User: The target is chemotaxis protein CheX from a Planctomycetales bacterium: MPQSAIDQPTVDSAATPRIAVEHVTQMAGDLFTAMLRMPFQPEPRVGECLDCPDIQATVRVTGQWNAEIHVIASNELARRIGYAMFGTEPEDLSDEEICDAMGEVANVIGGNAKGVVDSDSNLSLPEVGEPNLHWPEHALVATYLCDDCPLTVVTIES

The starting minibinder is: GIVLFRRRFFRQGSKETIEEIIEYLRDDKGYEVDYELDDYFLDVEAYVPEEEIEEFKLFFYDLGELSRALRRR

Co-folded model of the target and the binder:
Amino acid sequence: MPQSAIDQPTVDSAATPRIAVEHVTQMAGDLFTAMLRMPFQPEPRVGECLDCPDIQATVRVTGQWNAEIHVIASNELARRIGYAMFGTEPEDLSDEEICDAMGEVANVIGGNAKGVVDSDSNLSLPEVGEPNLHWPEHALVATYLCDDCPLTVVTIES
Amino acid sequence: GIVLFRRRFFRQGSKETIEEIIEYLRDDKGYEVDYELDDYFLDVEAYVPEEEIEEFKLFFYDLGELSRALRRR
């Protein structure tokens, strides 16, 4: 009985995602509640970046698993993180301290993500600068409220 | 020149792992380095040549991998 039905073999992409939003929630939640002792609401808005981003910290993982992780915040949140880390009052933080604080957040999240995947990979130094809100459609974008300020974490697996 | 480097990092690893890395930095790399440690933070103070600052920071960004590498020596 000949039937000409070609169906749906879906062509696999190069990689199945290894990081789910639940992993990001756990990693960011642990960092903010346990290490920084800042309030953290675990229910993310998925797919949407915060409205008024001011600063972005990026780490890259290369090796058996390849990824970029971006942590994006307002100046207000970045200064609160810096205060939690360094004890310098938010209004007295230097630009270097703010960049260091954001870089440390990205480094911890990147290191934890590498651990979740359990791969032989290397983590870059963090790069901190102006937000760059351009990522591919498959990027995992999650936005949380941290001490009433939004934080966006973007995970891009290659 | 040599500058005083002082910075707080998030603690990653056990006290024993961190002490192993500090000992490596003192004995094998020759840095004059001190630290304070609590449950969540590692505070580092060291005298480091300016041109080596970025390499020195790298020792603290993936403490687990450095500890495993030292054990393979």

Every structure and effect discussed here comes from computational prediction rather than measurement.

The first design changes the binder's Q to H at position 12 and F to L at position 41. Q12, in a loop, hydrogen-bonds to target N107, while F41, in the third strand, grazes target M35. Where does its predicted binding stand against the start?

Reply: Behind it. No reliable pose emerges. Losing the bond to N107 may matter, but the two edits cannot be separated.

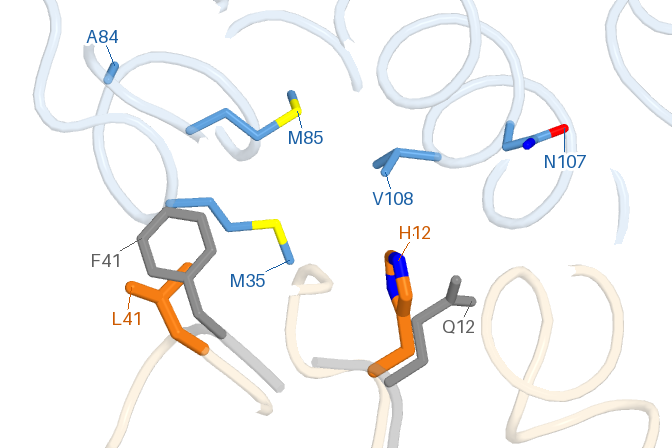
Q to H at 12 and F to L at 41 near target M35 and N107, with old side chains gray, new ones orange and target residues blue. Only one of the repeated predictions is pictured each time, with dashes for its possible hydrogen bonds; the description keeps to bonds found in a majority of the models.

User: Next is Q to F at position 12 alone, replacing that same partner of target N107. What is the predicted effect on binding?

Reply: Decline. The placement is again uncertain. Phenylalanine's ring cannot replace glutamine's hydrogen bond, so a polar amide probably suits this spot.

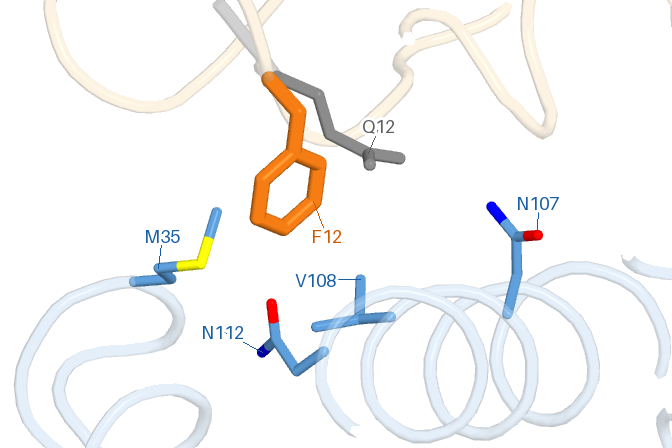
Q to F at 12, near target N107 and V108.

User: Now R to W at position 8 and F to M at position 41. R8, in the first strand, bonds to target M85's backbone and rests against F86; F41 brushes M35. True or false: predicted binding is weaker than the start's.

Reply: True. The complex is poorly defined. Tryptophan may lack the reach for arginine's backbone bond, though either edit could be responsible.

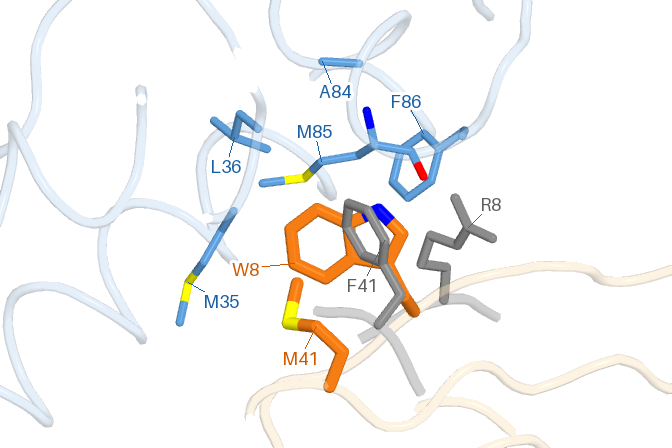
R to W at 8 and F to M at 41, near target M35, M85 and F86.

User: Take Y to H at position 40, F to G at position 41 and Y to R at position 61. Loop residue Y40 lies against target A34 and M35, which F41 also skims. Y61, in the second helix, covers target L125 and P126 and makes a backbone hydrogen bond to N107. Where is this predicted to rank?

Reply: Behind the start, with no dependable pose. Removing three aromatic rings plausibly costs packing, and glycine may loosen the strand.

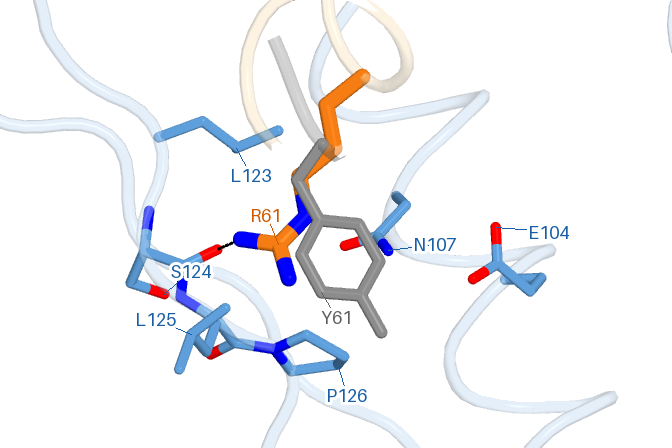
Y to R at 61, near target N107, L125 and P126.

User: Consider R to Y at position 7, L to M at position 58 and Y to Q at position 61. R7, in the first strand, forms salt bridges with target D100 and E104. L58, in the second helix, shares target L125 with Y61. A verdict on the predicted effect?

Reply: Decline. The binder's position is unresolved. Losing a positive charge beside two target acids could contribute, as could losing the ring at 61.

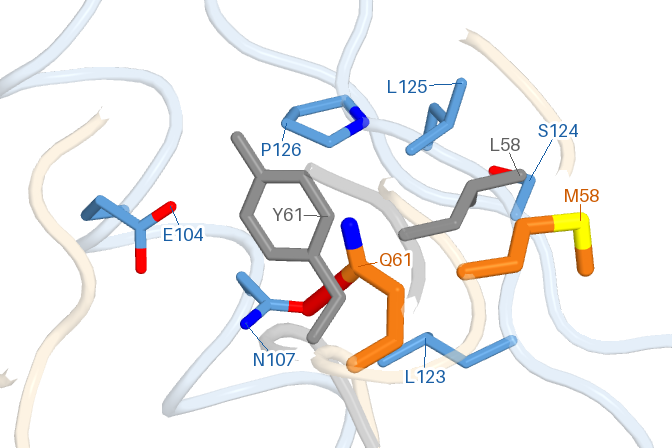
Y to Q at 61 and L to M at 58, near target L125 and P126.

User: What about Y to M at position 40 and Y to D at position 61, replacing the rings against target M35 and L125 respectively? True or false: it is expected to bind less tightly than the start.

Reply: True, and no trustworthy pose appears. Aspartate seems ill suited to a nonpolar patch near the target's acidic E104, but its effect is not isolated.

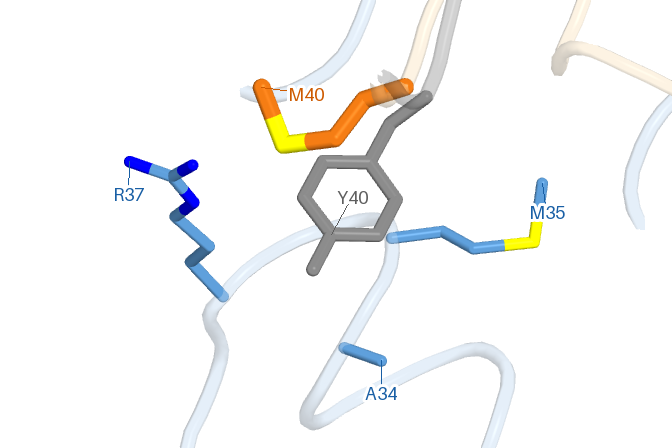
Y to M at 40, laid onto the earlier pose, near target A34, M35 and R37.

User: Now Y to V at position 40 alone, where the tyrosine touches target A34 and M35. How does predicted binding compare with the start?

Reply: Far ahead, making this the best design so far. V40 keeps only the M35 contact, but binder F9 now meets target E104, and binder D62 touches target L123 and bonds to its backbone. Perhaps shedding the ring lets the whole binder seat better.

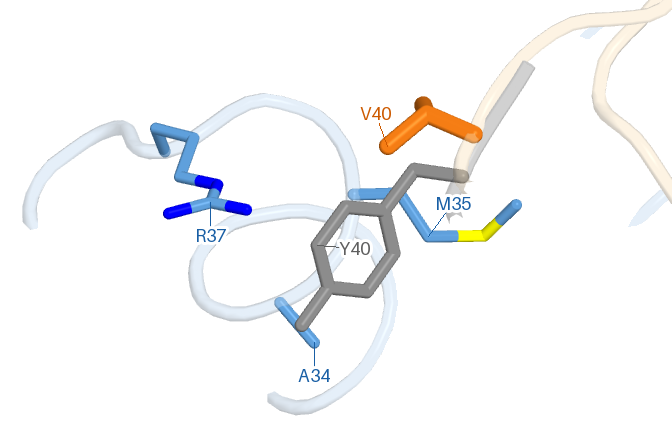
Y to V at 40, near target A34, M35 and R37.

User: With V40 kept, try F to N at position 10 and D to I at position 62. F10, in the first strand, nestles among target L31, M35, L36, M85, V105 and V108 and makes a backbone bond to E104. Loop residue D62 pairs with target K114 and bonds to L123. The predicted effect?

Reply: Decline, and a large one, leaving no reliable pose. Both edits look mismatched: a polar group enters a greasy pocket, and a greasy group replaces a salt bridge.

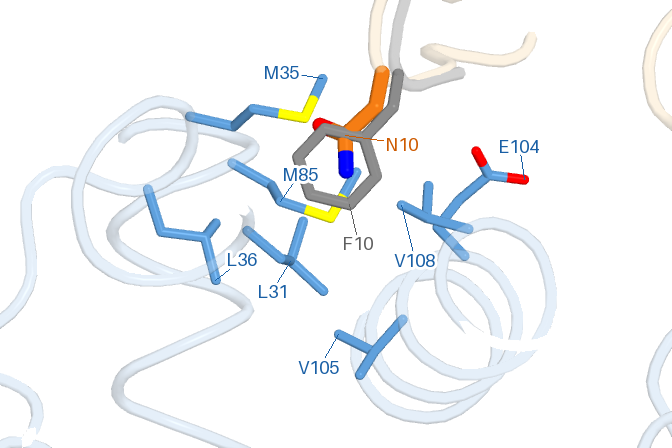
F to N at 10, laid onto the earlier pose, near target M35, M85 and V108.

User: Next come F to L at position 10, in that pocket, and V to R at position 40, beside target M35. True or false: predicted binding is weaker than for the best design so far.

Reply: False; it is predicted to be tighter, and both edits carry forward. L10 touches fewer residues but retains target M35, M85, V108 and the E104 backbone bond. R40 lies along target M35 and R37 and bonds to M35's backbone. That bond may outweigh repulsion from R37, though neither edit is tested alone.

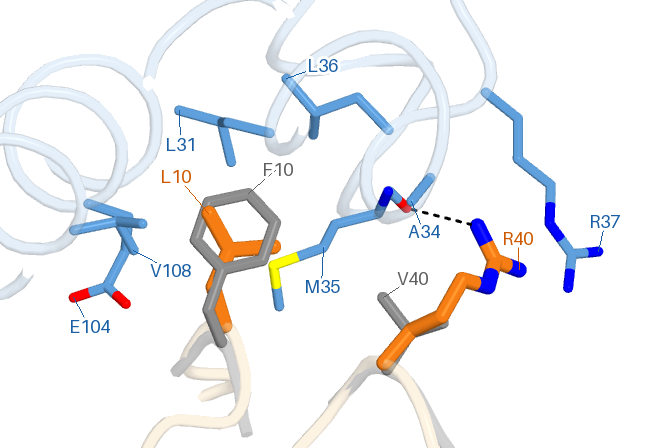
F to L at 10 and V to R at 40, near target M35, R37 and V108.

User: Now L to Y at position 10 and Y to R at position 61. L10 occupies the pocket, and Y61, still over target L125 and P126, now also bonds to E104. Where does the prediction put this?

Reply: Far behind the best design so far, with uncertain placement. The pocket has accommodated phenylalanine, so tyrosine's hydroxyl may be the difficulty, or the lost ring at 61.

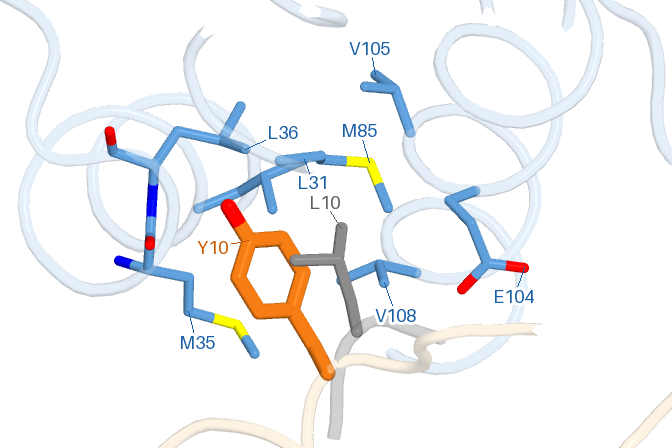
L to Y at 10, laid onto the earlier pose, near target M35, M85 and V108.

User: Then R to L at position 11 and R to D at position 40. Loop residue R11 only grazes target M35, while R40 bonds to its backbone. A verdict on the predicted effect?

Reply: Decline, a steep one, without a credible pose. Aspartate might seem a good partner for target R37, but it cannot donate arginine's hydrogen bond. The edit at 11 may also contribute.

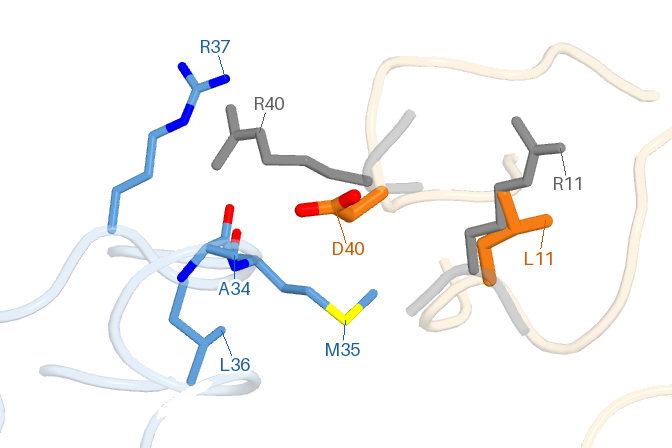
R to D at 40 and R to L at 11, laid onto the earlier pose, near target M35 and R37.

User: Take R to K at position 7, K to L at position 57 and R to E at position 72. R7 bridges target D100 and E104; K57, in the second helix, skims target L125; R72, in the third, has no lasting contact. True or false: predicted binding weakens.

Reply: False; it strengthens in the prediction, and all three edits stay. K7 pairs only with target E104, L57 still skims L125, and E72 makes no steady contact. Elsewhere, binder L10 reaches target L36, binder E54 meets target L125, and binder R68 bonds to target N122. The edited residues' own contacts do not explain the gain.

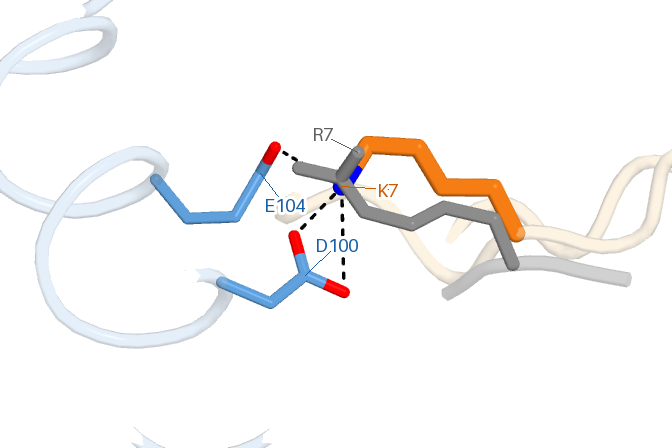
R to K at 7, near target D100 and E104.

User: Now L to S at position 58, where leucine leans on target L125. Where does predicted binding stand?

Reply: About level with the best design so far, which is retained. Serine hardly reaches target L125, so that contact seems dispensable, perhaps because binder E54 and Y61 also cover it.

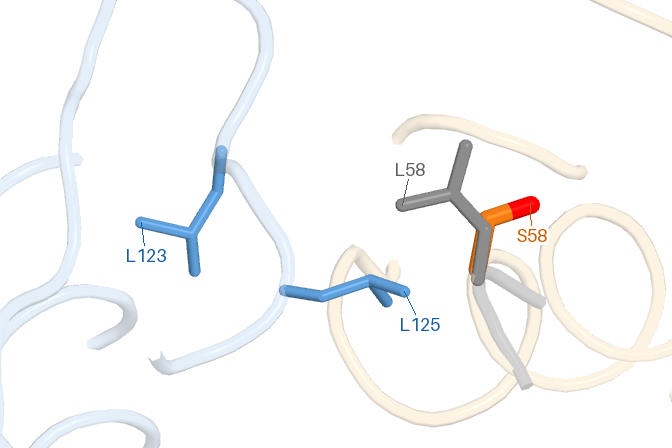
L to S at 58, near target L123 and L125.

User: Consider K to A at position 7, R to Y at position 8 and L to I at position 10. K7 pairs with target E104, R8 bonds to target M85, and L10 sits in the pocket. The predicted effect?

Reply: Decline, by a wide margin, and the pose is unresolved. Removing two positive charges while reshaping the pocket residue probably disturbs this strand's fit.

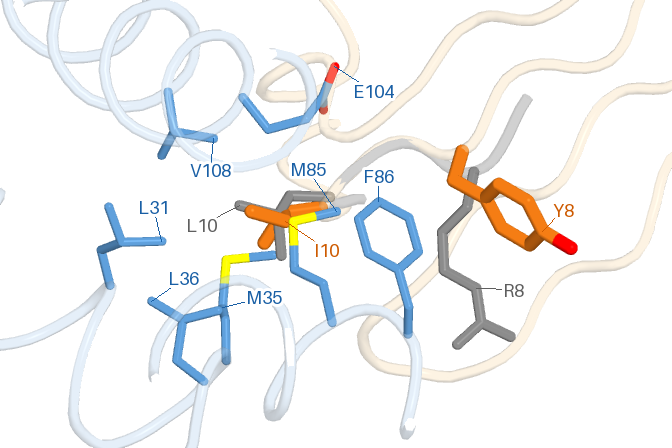
L to I at 10 and R to Y at 8, laid onto the earlier pose, near target M85, F86 and V108.

User: Try L to F at position 58 and Y to F at position 61. Both touch target L125, and Y61 bonds to E104 and N107. True or false: predicted binding is weaker than for the best design so far.

Reply: True, much weaker. Both rings touch target L125 and F61 keeps the N107 backbone bond, but its bond to E104 is gone. Binder K7 and R68 also lose their links to target E104 and N122. The missing hydroxyl is a likely cause, though extra bulk at 58 could shift the helix.

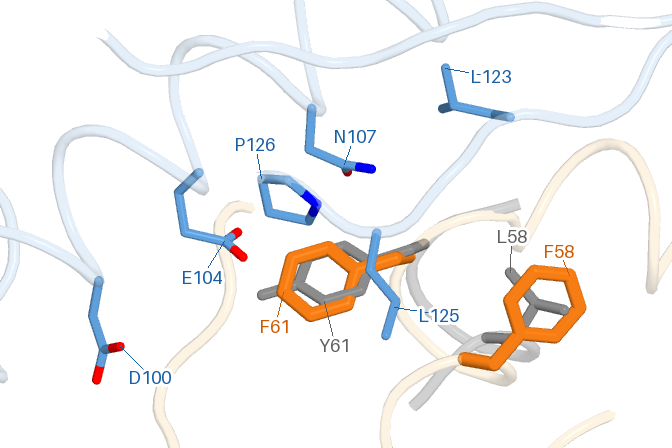
Y to F at 61 and L to F at 58, near target E104, N107 and L125.

User: Next, L to F at position 10, in the pocket, and E to P at position 54, where the second helix meets target L125. How does it compare in the prediction?

Reply: Far behind the best design so far. F10 adds target L31 and V105 but loses the E104 backbone bond, binder F9 leaves E104, and P54 scarcely reaches L125. Phenylalanine was tolerated earlier, so proline distorting the helix is a plausible contributor.

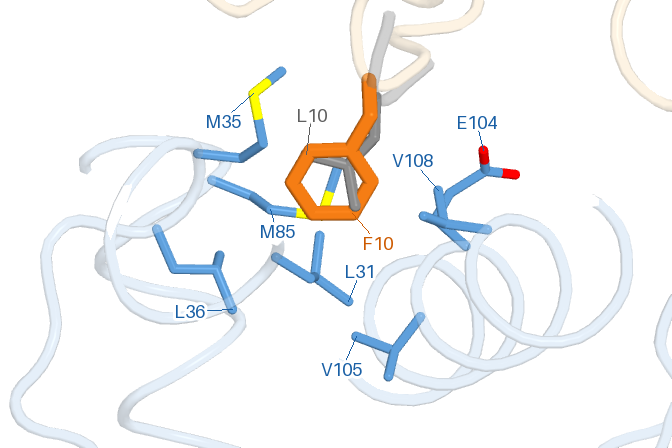
L to F at 10, near target L31, E104 and V105.

User: What about F to K at position 9 and R to F at position 11? F9, in the first strand, rests against target E104, and R11 brushes M35. A verdict on the predicted effect?

Reply: Decline, and a sharp one. K9 gains a salt bridge to target E104, but binder K7 loses its own, while F11 only brushes M35. Binder L57 gains target L125, yet L10 loses M85 and Q12 loses its N107 bond. The new charge may merely displace an existing pairing as the strand shifts.

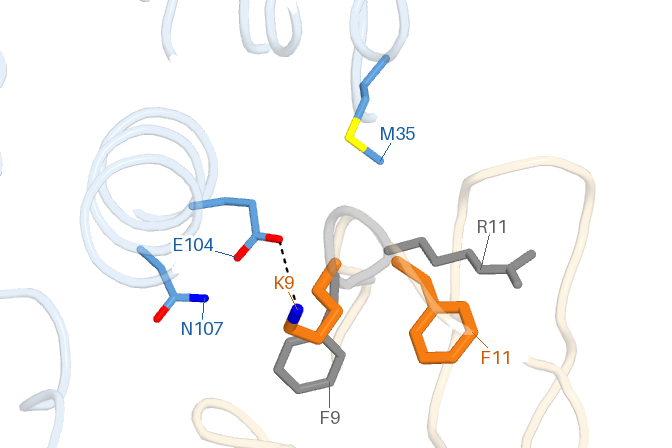
F to K at 9 and R to F at 11, near target M35, E104 and N107.

User: Which design is best overall, and what does this target want?

Reply: The best carries K7, L10, R40, L57 and E72, and is predicted to bind far better than the start, with a confidently modelled interface: GIVLFRKRFLRQGSKETIEEIIEYLRDDKGYEVDYELDDRFLDVEAYVPEEEIEEFLLFFYDLGELSRALRER

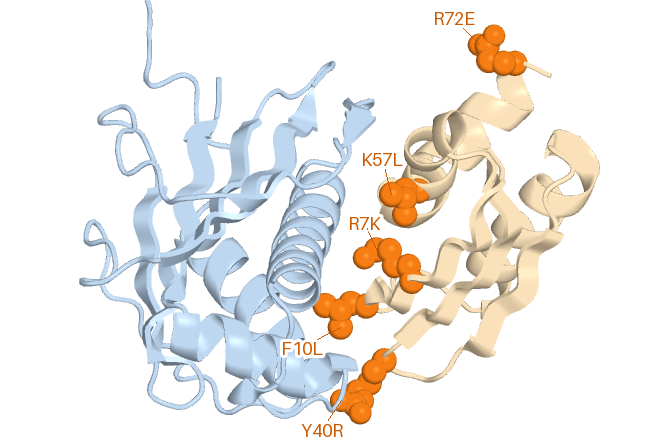
The final complex, with the target pale blue, the binder pale orange and side chains differing from the start as orange spheres.

The predictions favor a nonpolar residue at binder position 10, leucine in the best design, in the pocket around target M35, L36, M85 and V108. Around it they favor a positive charge at 7 for target E104, arginine at 8 for the M85 backbone, phenylalanine at 9 and glutamine at 12 for N107. At 40, valine does far better than tyrosine, and the best design has arginine bonding to target M35's backbone.

On the helical side, they favor tyrosine at 61, covering target L125 and P126 while bonding to E104, and aspartate at 62 for K114 and L123. Position 58 tolerates a small side chain.

They disfavor phenylalanine at 12. Polar groups at 10, aspartate at 40, proline at 54 and replacements for Y61 also look best avoided, although those appear only alongside other edits.